# Side-chain swaps in a minibinder against a bacterial ubiquitin-like domain-containing protein

The target is a ubiquitin-like domain-containing protein from bacteria.

Target sequence: MTITINSGSTKFKLNTRIKAELKLLEKVAKNIIVGSKTISEIQYTAILIKGMPLSSSKFKVTNSDVLFLLPPDYPRLPPIGCYLNYPWSSVGEGDHHFTRQSYYGAPFLSEEGWYWYCVGLGGGFNRERWLNSWRPKKRPENGHNLVTLFVTARHAINSDD

Starting binder sequence: SESMADILFAQMGKYFLAVVAGTFDKKTEKELKKFIDNLEKDAKAKGMPKKDAKKAKKAFKAMLKAGKKADTKGALDAKSFIFQNFDGLSYND

Folding the sequences together gives this model.
């Protein structure tokens, strides 16, 4: 069962910061769906990027959708990792990033077909390091933004190690 | 007017985006080379210490190399270097 991201909801309003960052993201991603998702009474802005290419050396499928859940305080607080709609098993694999669990306060969505990937700008799973590494700036292009998040995740997911 | 730190962040953001979006063409390369060539002079005019101007120049040379190779990791690393060295020196960040 997959939670549907409700793009175009009349009760959902994008702030100007996220709109500005979406204009930047459109330069690196062509199929972006924006919506909201409420989990445990917290309303996230859901950024769904469809059809991200996956490395054939690492994956059996050619692409996956990528989901970012932006907290209400974005950009002050970054999303905690991202989610893929491509399941995997850790049995026989060496990559624990694609688990049926989520950590560090990230919402658990694997029963809905979304599998959490822990990506950090500082290269680790440490939540304090992740939050301390997050550097948004008044002008979105000058700091960390949705492009930074997506490109970092895309690189890490497709890296051969 | 903009501080030198603000200029560095804006320029790094521009070229980072060009590299990762695949729009780093000959015109972009030429513009970046010109920025690099003038960087120490412009930084000095804005009161940036010579040591910091050299660090910034190193980062933009790394971005130039990344852009010519379409090297996303290199672009990420070059942008990270700017944050590591100038975020605490930013006069209004």
């Amino acid at each position: 069962m997959t939670i549907t991201i409700n793009s175009g909801s009349t009760k959902f309003k994008l702030n100007t910061r996220i709109k500005a960052e979406l204009k930047l993201l459109e330069k690196v991603a062509k199929n972006i769906i924006v919506g909201s998702k409420t989990i445990s009474e917290i309303q996230y802005t859901a950024i769904l990027i469809k059809g991200m290419p996956l490395s054939s050396s690492k994956f059996k499928v050619t692409n996956s959708d990528v989901l970012f859940l932006l907290p209400p305080d974005y950009p002050r607080l970054p999303p905690i990792g991202c989610y893929l709609n491509y399941p995997w098993s850790s049995v026989g694999e060496g990559d624990h990033h694609f688990t049926r669990q989520s950590y560090y306060g990230a919402p658990f969505l694997s029963e809905e077909g979304w599998y959490w990937y822990c990506v950090g700008l500082g290269g680790g799973f440490n939540r304090e390091r992740w939050l301390n590494s997050w550097r948004p700036k008044k002008r979105p292009e000058n700091g960390h933004n949705l492009v930074t998040l997506f490109v970092t995740a895309r690189h890490a997911i497709n890296s051969d190690d | 007017s903009e501080s030198m730190a603000d200029i560095l962040f804006a320029q790094m953001g521009k070229y980072f985006l060009a590299v990762v979006a695949g729009t780093f063409d000959k015109k972009t390369e030429k513009e970046l080379k010109k920025f690099i060539d003038n960087l120490e002079k412009d930084a000095k005019a804005k009161g940036m210490p010579k040591k910091d101007a050299k660090k910034a120049k190193k980062a933009f040379k790394a971005m130039l190399k990344a852009g010519k190779k379409a090297d996303t990791k290199g672009a990420l690393d070059a942008k990270s270097f700017i944050f590591q060295n100038f975020d605490g020196l930013s006069y209004n960040d």

All structures and effects described here are computed predictions, plausible but not checked by experiment.

## The contact faces of helices 1 and 4

The first mutant combines G13K and D87E, and its predicted effect is strongly negative relative to the starting design, which serves as the template. In the template, binder Gly13 on helix 1 grazes target Glu141, while binder Asp87 on helix 4 forms salt bridges with target Arg135 and Lys137. The mutant cannot be placed reliably on the target, and this pair alone does not show which swap is responsible.

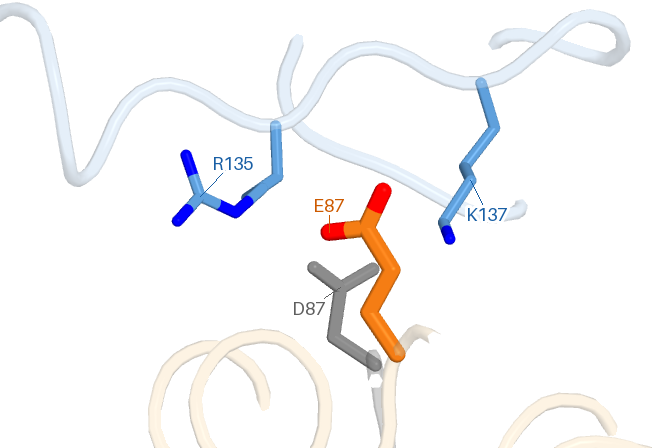
D87E beside target Arg135 and Lys137, with the old side chain in gray, the new one in orange and target residues in blue. The close-ups each come from a single predicted structure, whose polar contacts are dashed; only those that persist from model to model count as bonds in the text.

For A10L with K73S, the predicted effect is also strongly negative. Binder Ala10 lies at the edge of target Asn142, and binder Lys73 rests against target His155. Leucine may crowd the first site, or serine may be too short for the second, but no dependable complex is available to decide.

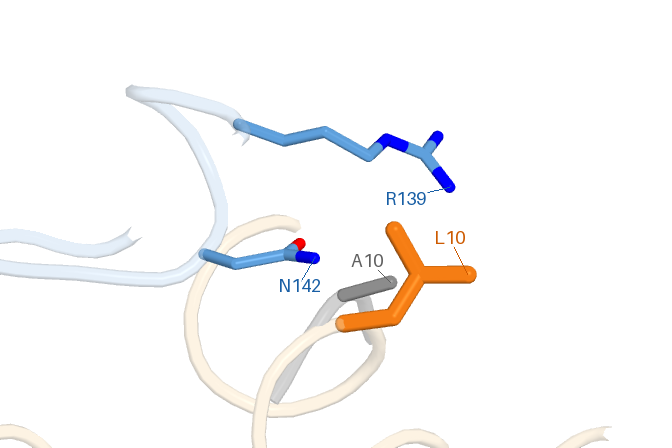
A10L near target Arg139 and Asn142.

The single swap G13N has a large negative predicted effect. Binder Asn13 gains a hydrogen bond to the backbone of target Glu141, and some contacts appear elsewhere. However, binder Leu17 leaves target Lys27, and target Arg135 loses both its packing with binder Phe83 and its salt bridge to binder Asp87. The added side chain probably shifts the binder at a cost that the new bond cannot repay.

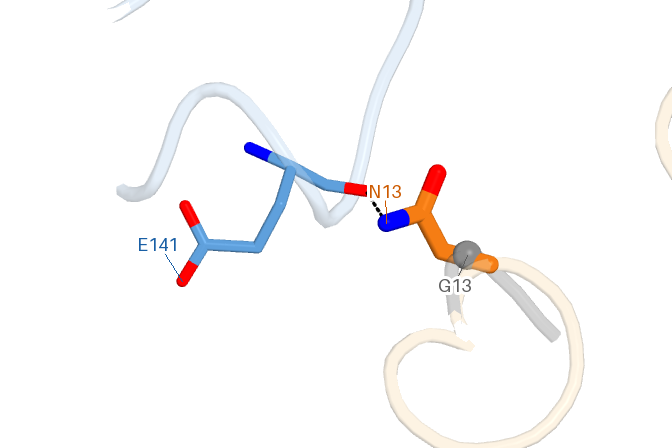
G13N next to target Glu141.

With L76E, the predicted effect is strongly negative. Binder Leu76, on helix 4, lies against Val151 in a target helix, whereas the mutant finds no convincing binding arrangement. The likely reason is that a carboxylate pressed against a nonpolar surface gives up water without gaining a partner.

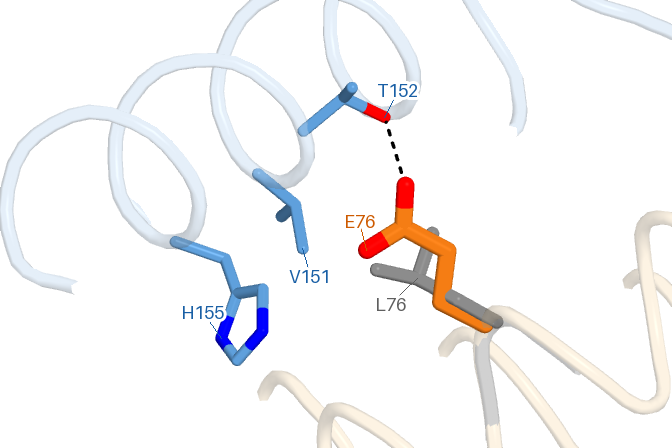
L76E with target Val151, Thr152 and His155.

F9Y is neutral in its predicted effect. On binder helix 1, the ring stays against target Lys137 but leaves Asn142. Binder Phe83 and Tyr91 gain packing, while binder Glu2 and Asp87 lose their salt bridges. These changes may offset one another, and the template keeps Phe9.

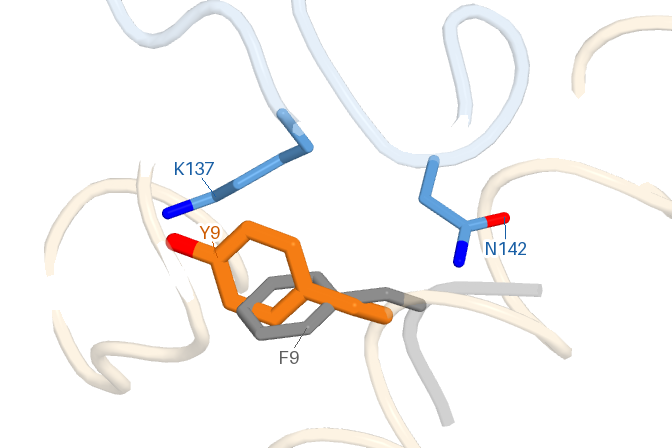
F9Y beside target Lys137 and Asn142.

Taken alone, G13K gives a strongly negative predicted effect. Binder Lys13 forms a hydrogen bond with target Asn142, but the binder now sits differently, which suggests that the original arrangement has no room for lysine. This swap could account for the first mutant's result, leaving the effect of D87E unknown.

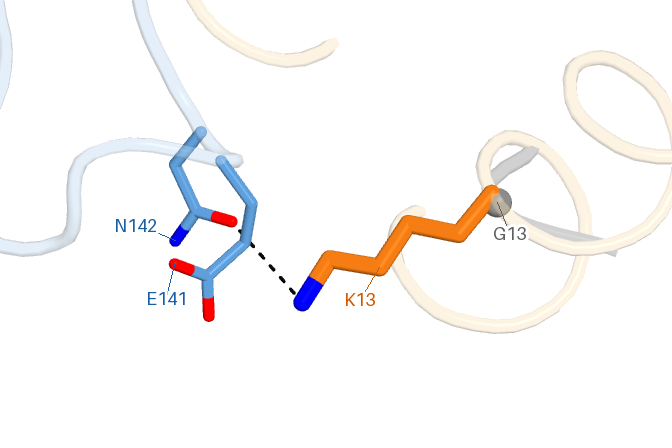
G13K near target Glu141 and Asn142, with the old binder laid onto the new pose.

When V20M accompanies L76D, the predicted effect is strongly negative. Binder Val20 and Leu76 converge on target Val151 from separate helices, and the mutant has no well-defined placement. By analogy with L76E, the acidic group is the likelier cause, although methionine may contribute.

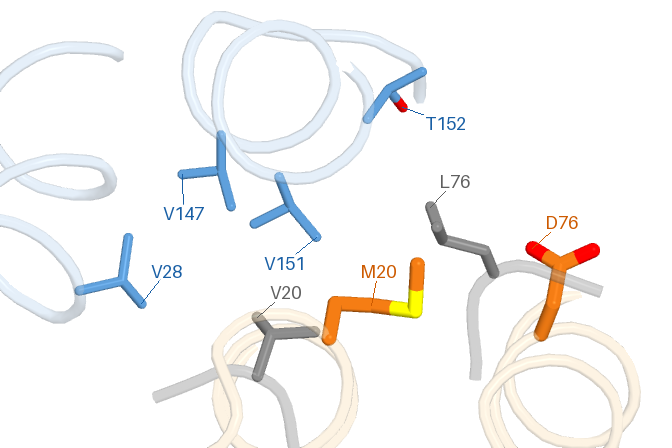
V20M and L76D among target Val28, Val147, Val151 and Thr152.

## Around the target segment from Arg135 to His144

S80N has a large positive predicted effect. Binder Ser80, on helix 4, makes no lasting contact, but the longer asparagine forms a hydrogen bond with His144 in a target loop. Binder Val20, Leu76 and Tyr91 also gain packing with target Val28, Thr152 and Arg17, respectively, although salt bridges to target Arg139 and Lys137 are lost. The amide seems to span a gap that serine cannot. This mutant becomes the template.

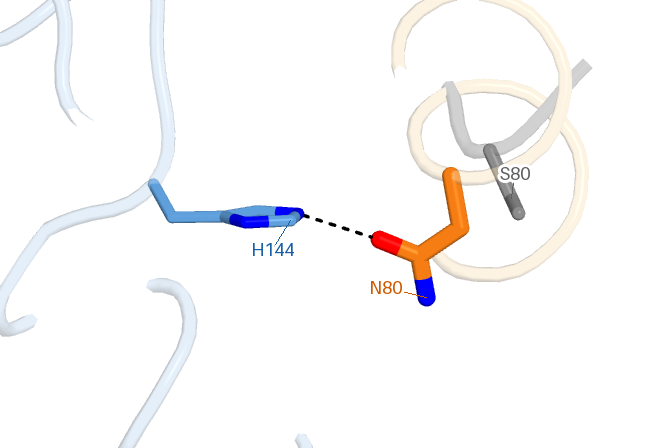
S80N beside target His144.

On the new template, the predicted effect of G13A is negative. Alanine only brushes target Glu141 and Asn142, yet binder Phe16, Leu17 and Phe83 lose their respective contacts with target Val151, Val147 and Arg135. Together with the larger penalties for asparagine and lysine, this suggests that helix 1 approaches too closely here to accommodate even a methyl group comfortably.

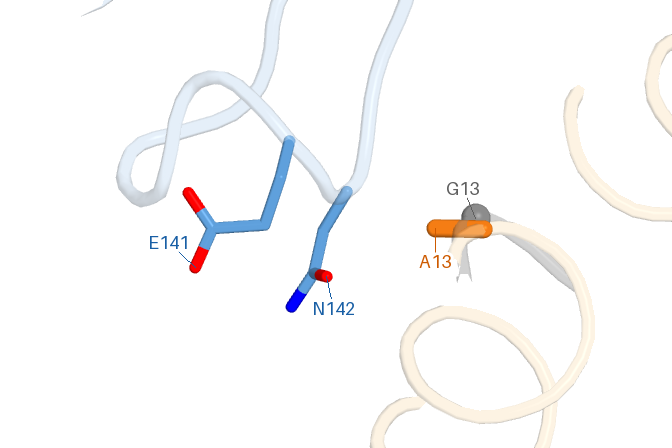
G13A near target Glu141 and Asn142.

Pairing F9W with T72E produces a negative predicted effect. Binder Trp9 reaches target Arg135 as well as Lys137, and binder Glu72 on helix 4 turns a glancing contact with target Arg154 into a salt bridge. Binder Lys79, meanwhile, loses its hydrogen bond to the backbone of target Gly143. These contacts do not clearly explain the decline, and neither swap can be singled out.

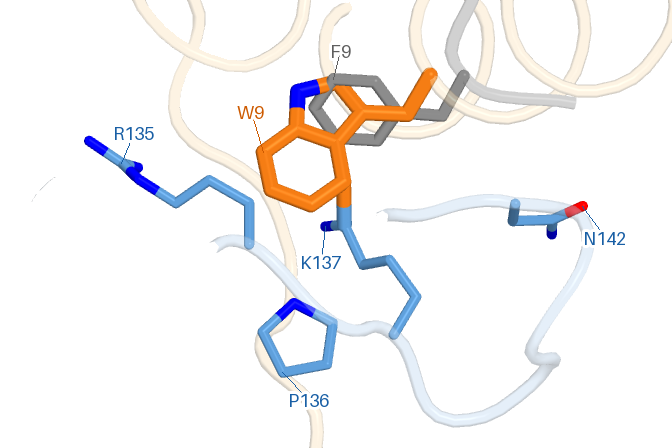
F9W with target Arg135, Pro136, Lys137 and Asn142.

## The C-terminal loop and the helical contacts

The mutant carrying S90P and D93N has a neutral predicted effect. In the binder's terminal loop, Ser90 skims target residues Pro136 to Lys138, and the backbone of binder Asp93 forms a hydrogen bond with that lysine. Neither replacement holds a lasting contact, so these interactions probably contribute little. The template is unchanged.

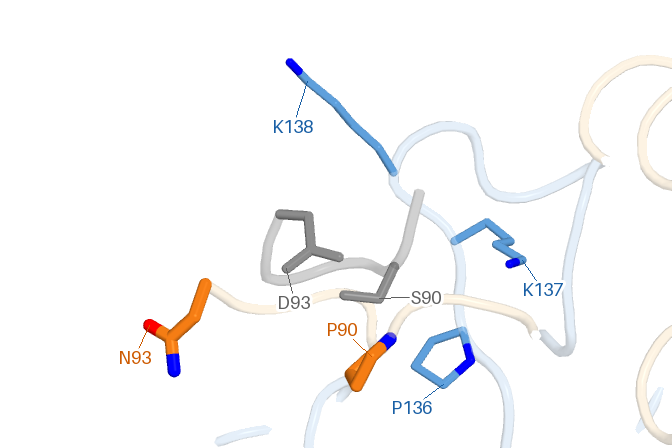
S90P and D93N beside target Pro136, Lys137 and Lys138.

For L76R with N92Y, the predicted effect is strongly negative. In the template, binder Leu76 meets target Thr152, and binder Asn92 only just reaches target Arg76. The mutant's placement is uncertain. A charge replacing the leucine is again a plausible cause, though the tyrosine is not tested separately.

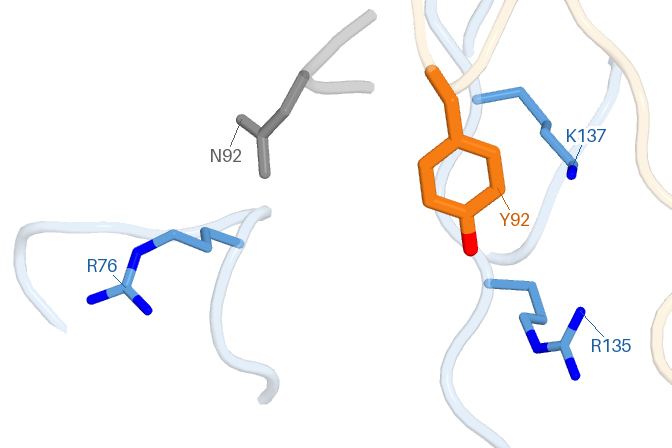
N92Y near target Arg76, Arg135 and Lys137, with the mutant laid onto the earlier design's pose.

A21W and K73S together have a strongly negative predicted effect. Binder Ala21 on helix 1 fits against target Lys27, and binder Lys73 against target His155, but the mutant yields no trustworthy complex. Tryptophan may be too bulky here. K73S, however, also appears in an earlier unfavorable pair, so either swap could be responsible.

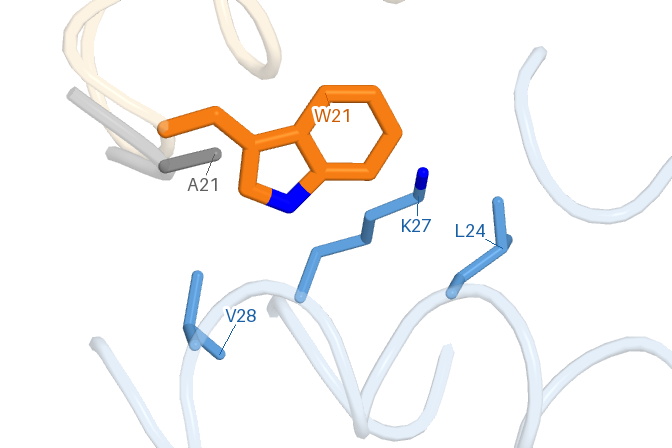
A21W with target Leu24, Lys27 and Val28.

Combining L76K with F83S makes the predicted effect strongly negative. Besides putting a charge in place of binder Leu76, the mutant removes the ring of binder Phe83, which covers target Arg135, Asn142, Gly143 and His144. No reliable placement remains, plausibly because helix 4 loses nonpolar packing at both sites.

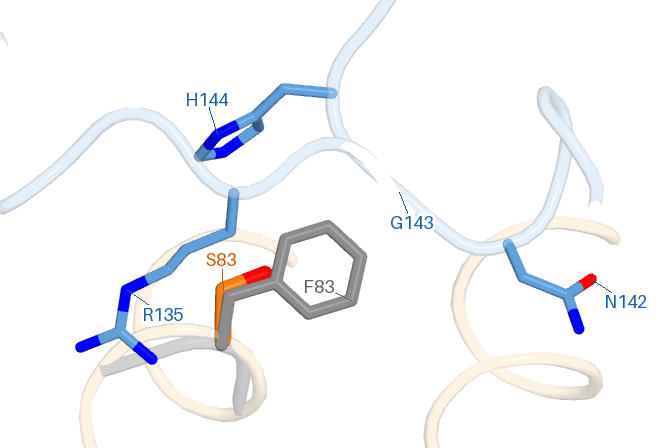
F83S near target Arg135, Asn142, Gly143 and His144, with the mutant laid onto the earlier design's pose.

With A21S and K73Q, the predicted effect is neutral. Binder Ser21 still fits against target Lys27, and binder Gln73 keeps the packing with target His155 while adding a hydrogen bond. A positive charge at binder position 73 thus appears dispensable, and side-chain length may matter more. Neither swap is carried forward.

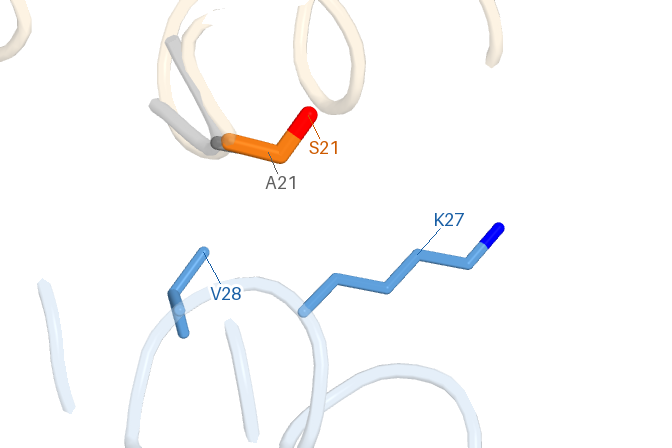
A21S beside target Lys27 and Val28.

## Along helix 4

The predicted effect of F83L with Y91K is positive. Binder Leu83 gives up target Asn142 but keeps its backbone hydrogen bond to target Arg135 and its packing against Arg135, Gly143 and His144. In the binder loop, Lys91 retains none of the tyrosine's contacts with target Arg17, Pro75, Pro136 and Lys137. Elsewhere, binder Phe16 gains contact with target Thr148, and binder Lys79 trades its hydrogen bond to that threonine for one to the backbone of target Glu141. The smaller leucine may let the helices settle better, but the credit cannot be divided. Both swaps join S80N in the template.

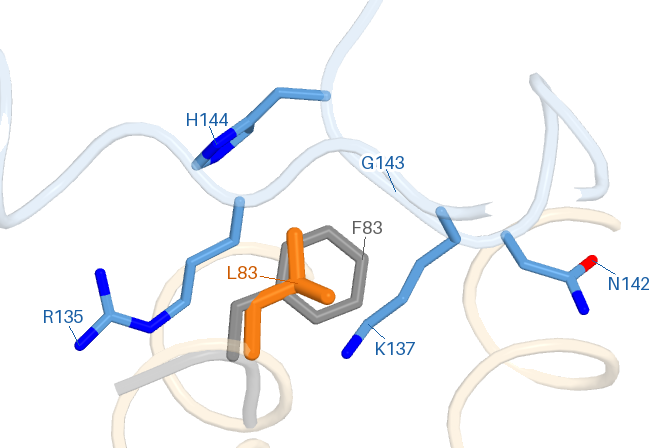
F83L among target Arg135, Lys137, Asn142, Gly143 and His144.

K79N has a neutral predicted effect. Binder Lys79 donates hydrogen bonds to the backbone of target Glu141 and Gly143, whereas Asn79 merely grazes target Thr148. The contacts do not explain why this loss costs so little. The template retains lysine.

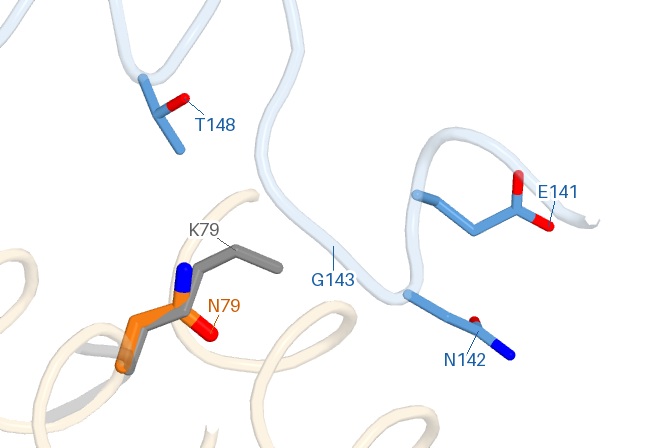
K79N with target Glu141, Asn142, Gly143 and Thr148.

For L76M, the predicted effect is again neutral. Methionine preserves the leucine's packing against target Val151 and Thr152, though not Thr148. Set beside the charged replacements, this suggests that the site depends more on nonpolar character than on exact shape. Binder Leu76 stays.

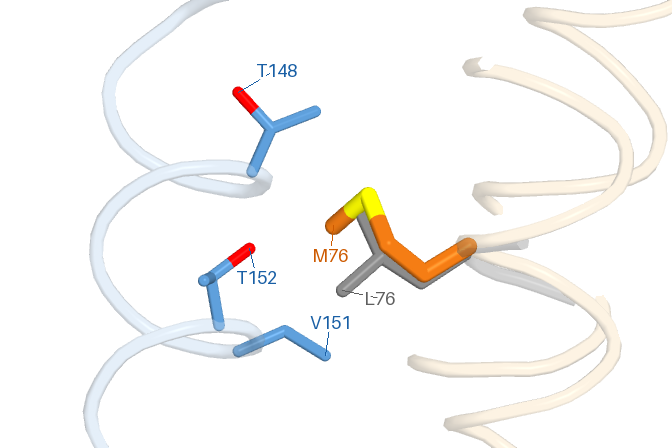
L76M beside target Thr148, Val151 and Thr152.

## The whole interface

The best design of the series carries S80N, F83L and Y91K, with a strongly positive predicted effect relative to the start.

Final binder sequence: SESMADILFAQMGKYFLAVVAGTFDKKTEKELKKFIDNLEKDAKAKGMPKKDAKKAKKAFKAMLKAGKKADTKGALDAKNFILQNFDGLSKND

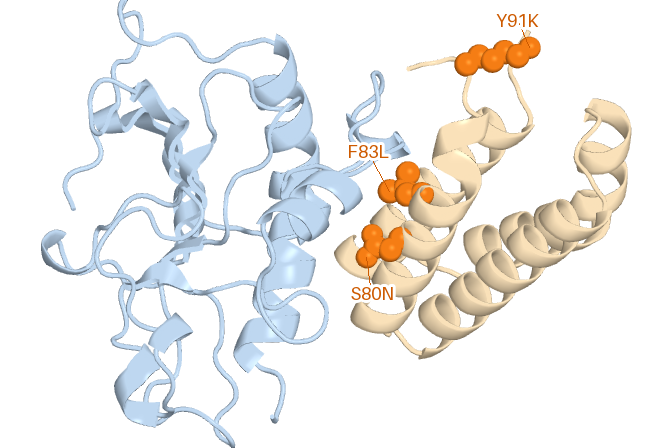
The final complex, with the target in pale blue, the binder in pale orange and side chains that differ from the start as orange spheres.

The predictions favor a binder that covers the target's helical patch of Val147, Thr148, Val151 and Thr152 with nonpolar side chains. Binder Phe16, Leu17, Val20 and Leu76 fill this role, and methionine serves about as well at position 76. Facing the target loops, the favored binder residues are asparagine at 80, bonded to target His144, and a hydrophobic residue at 83, with leucine doing best in the company of binder Lys91. Binder position 9 accepts phenylalanine or tyrosine, and binder Asp87 pairs with target Arg135 and Lys137, although its importance is not tested alone.

The predictions disfavor replacing binder Gly13 or placing a charge at position 76. Less certainly, because the evidence comes from paired swaps, they favor a small residue at binder position 21 and a long one at 73, and argue against serine at 83. An added hydrogen bond or salt bridge is no assurance of better predicted binding when contacts elsewhere are disturbed.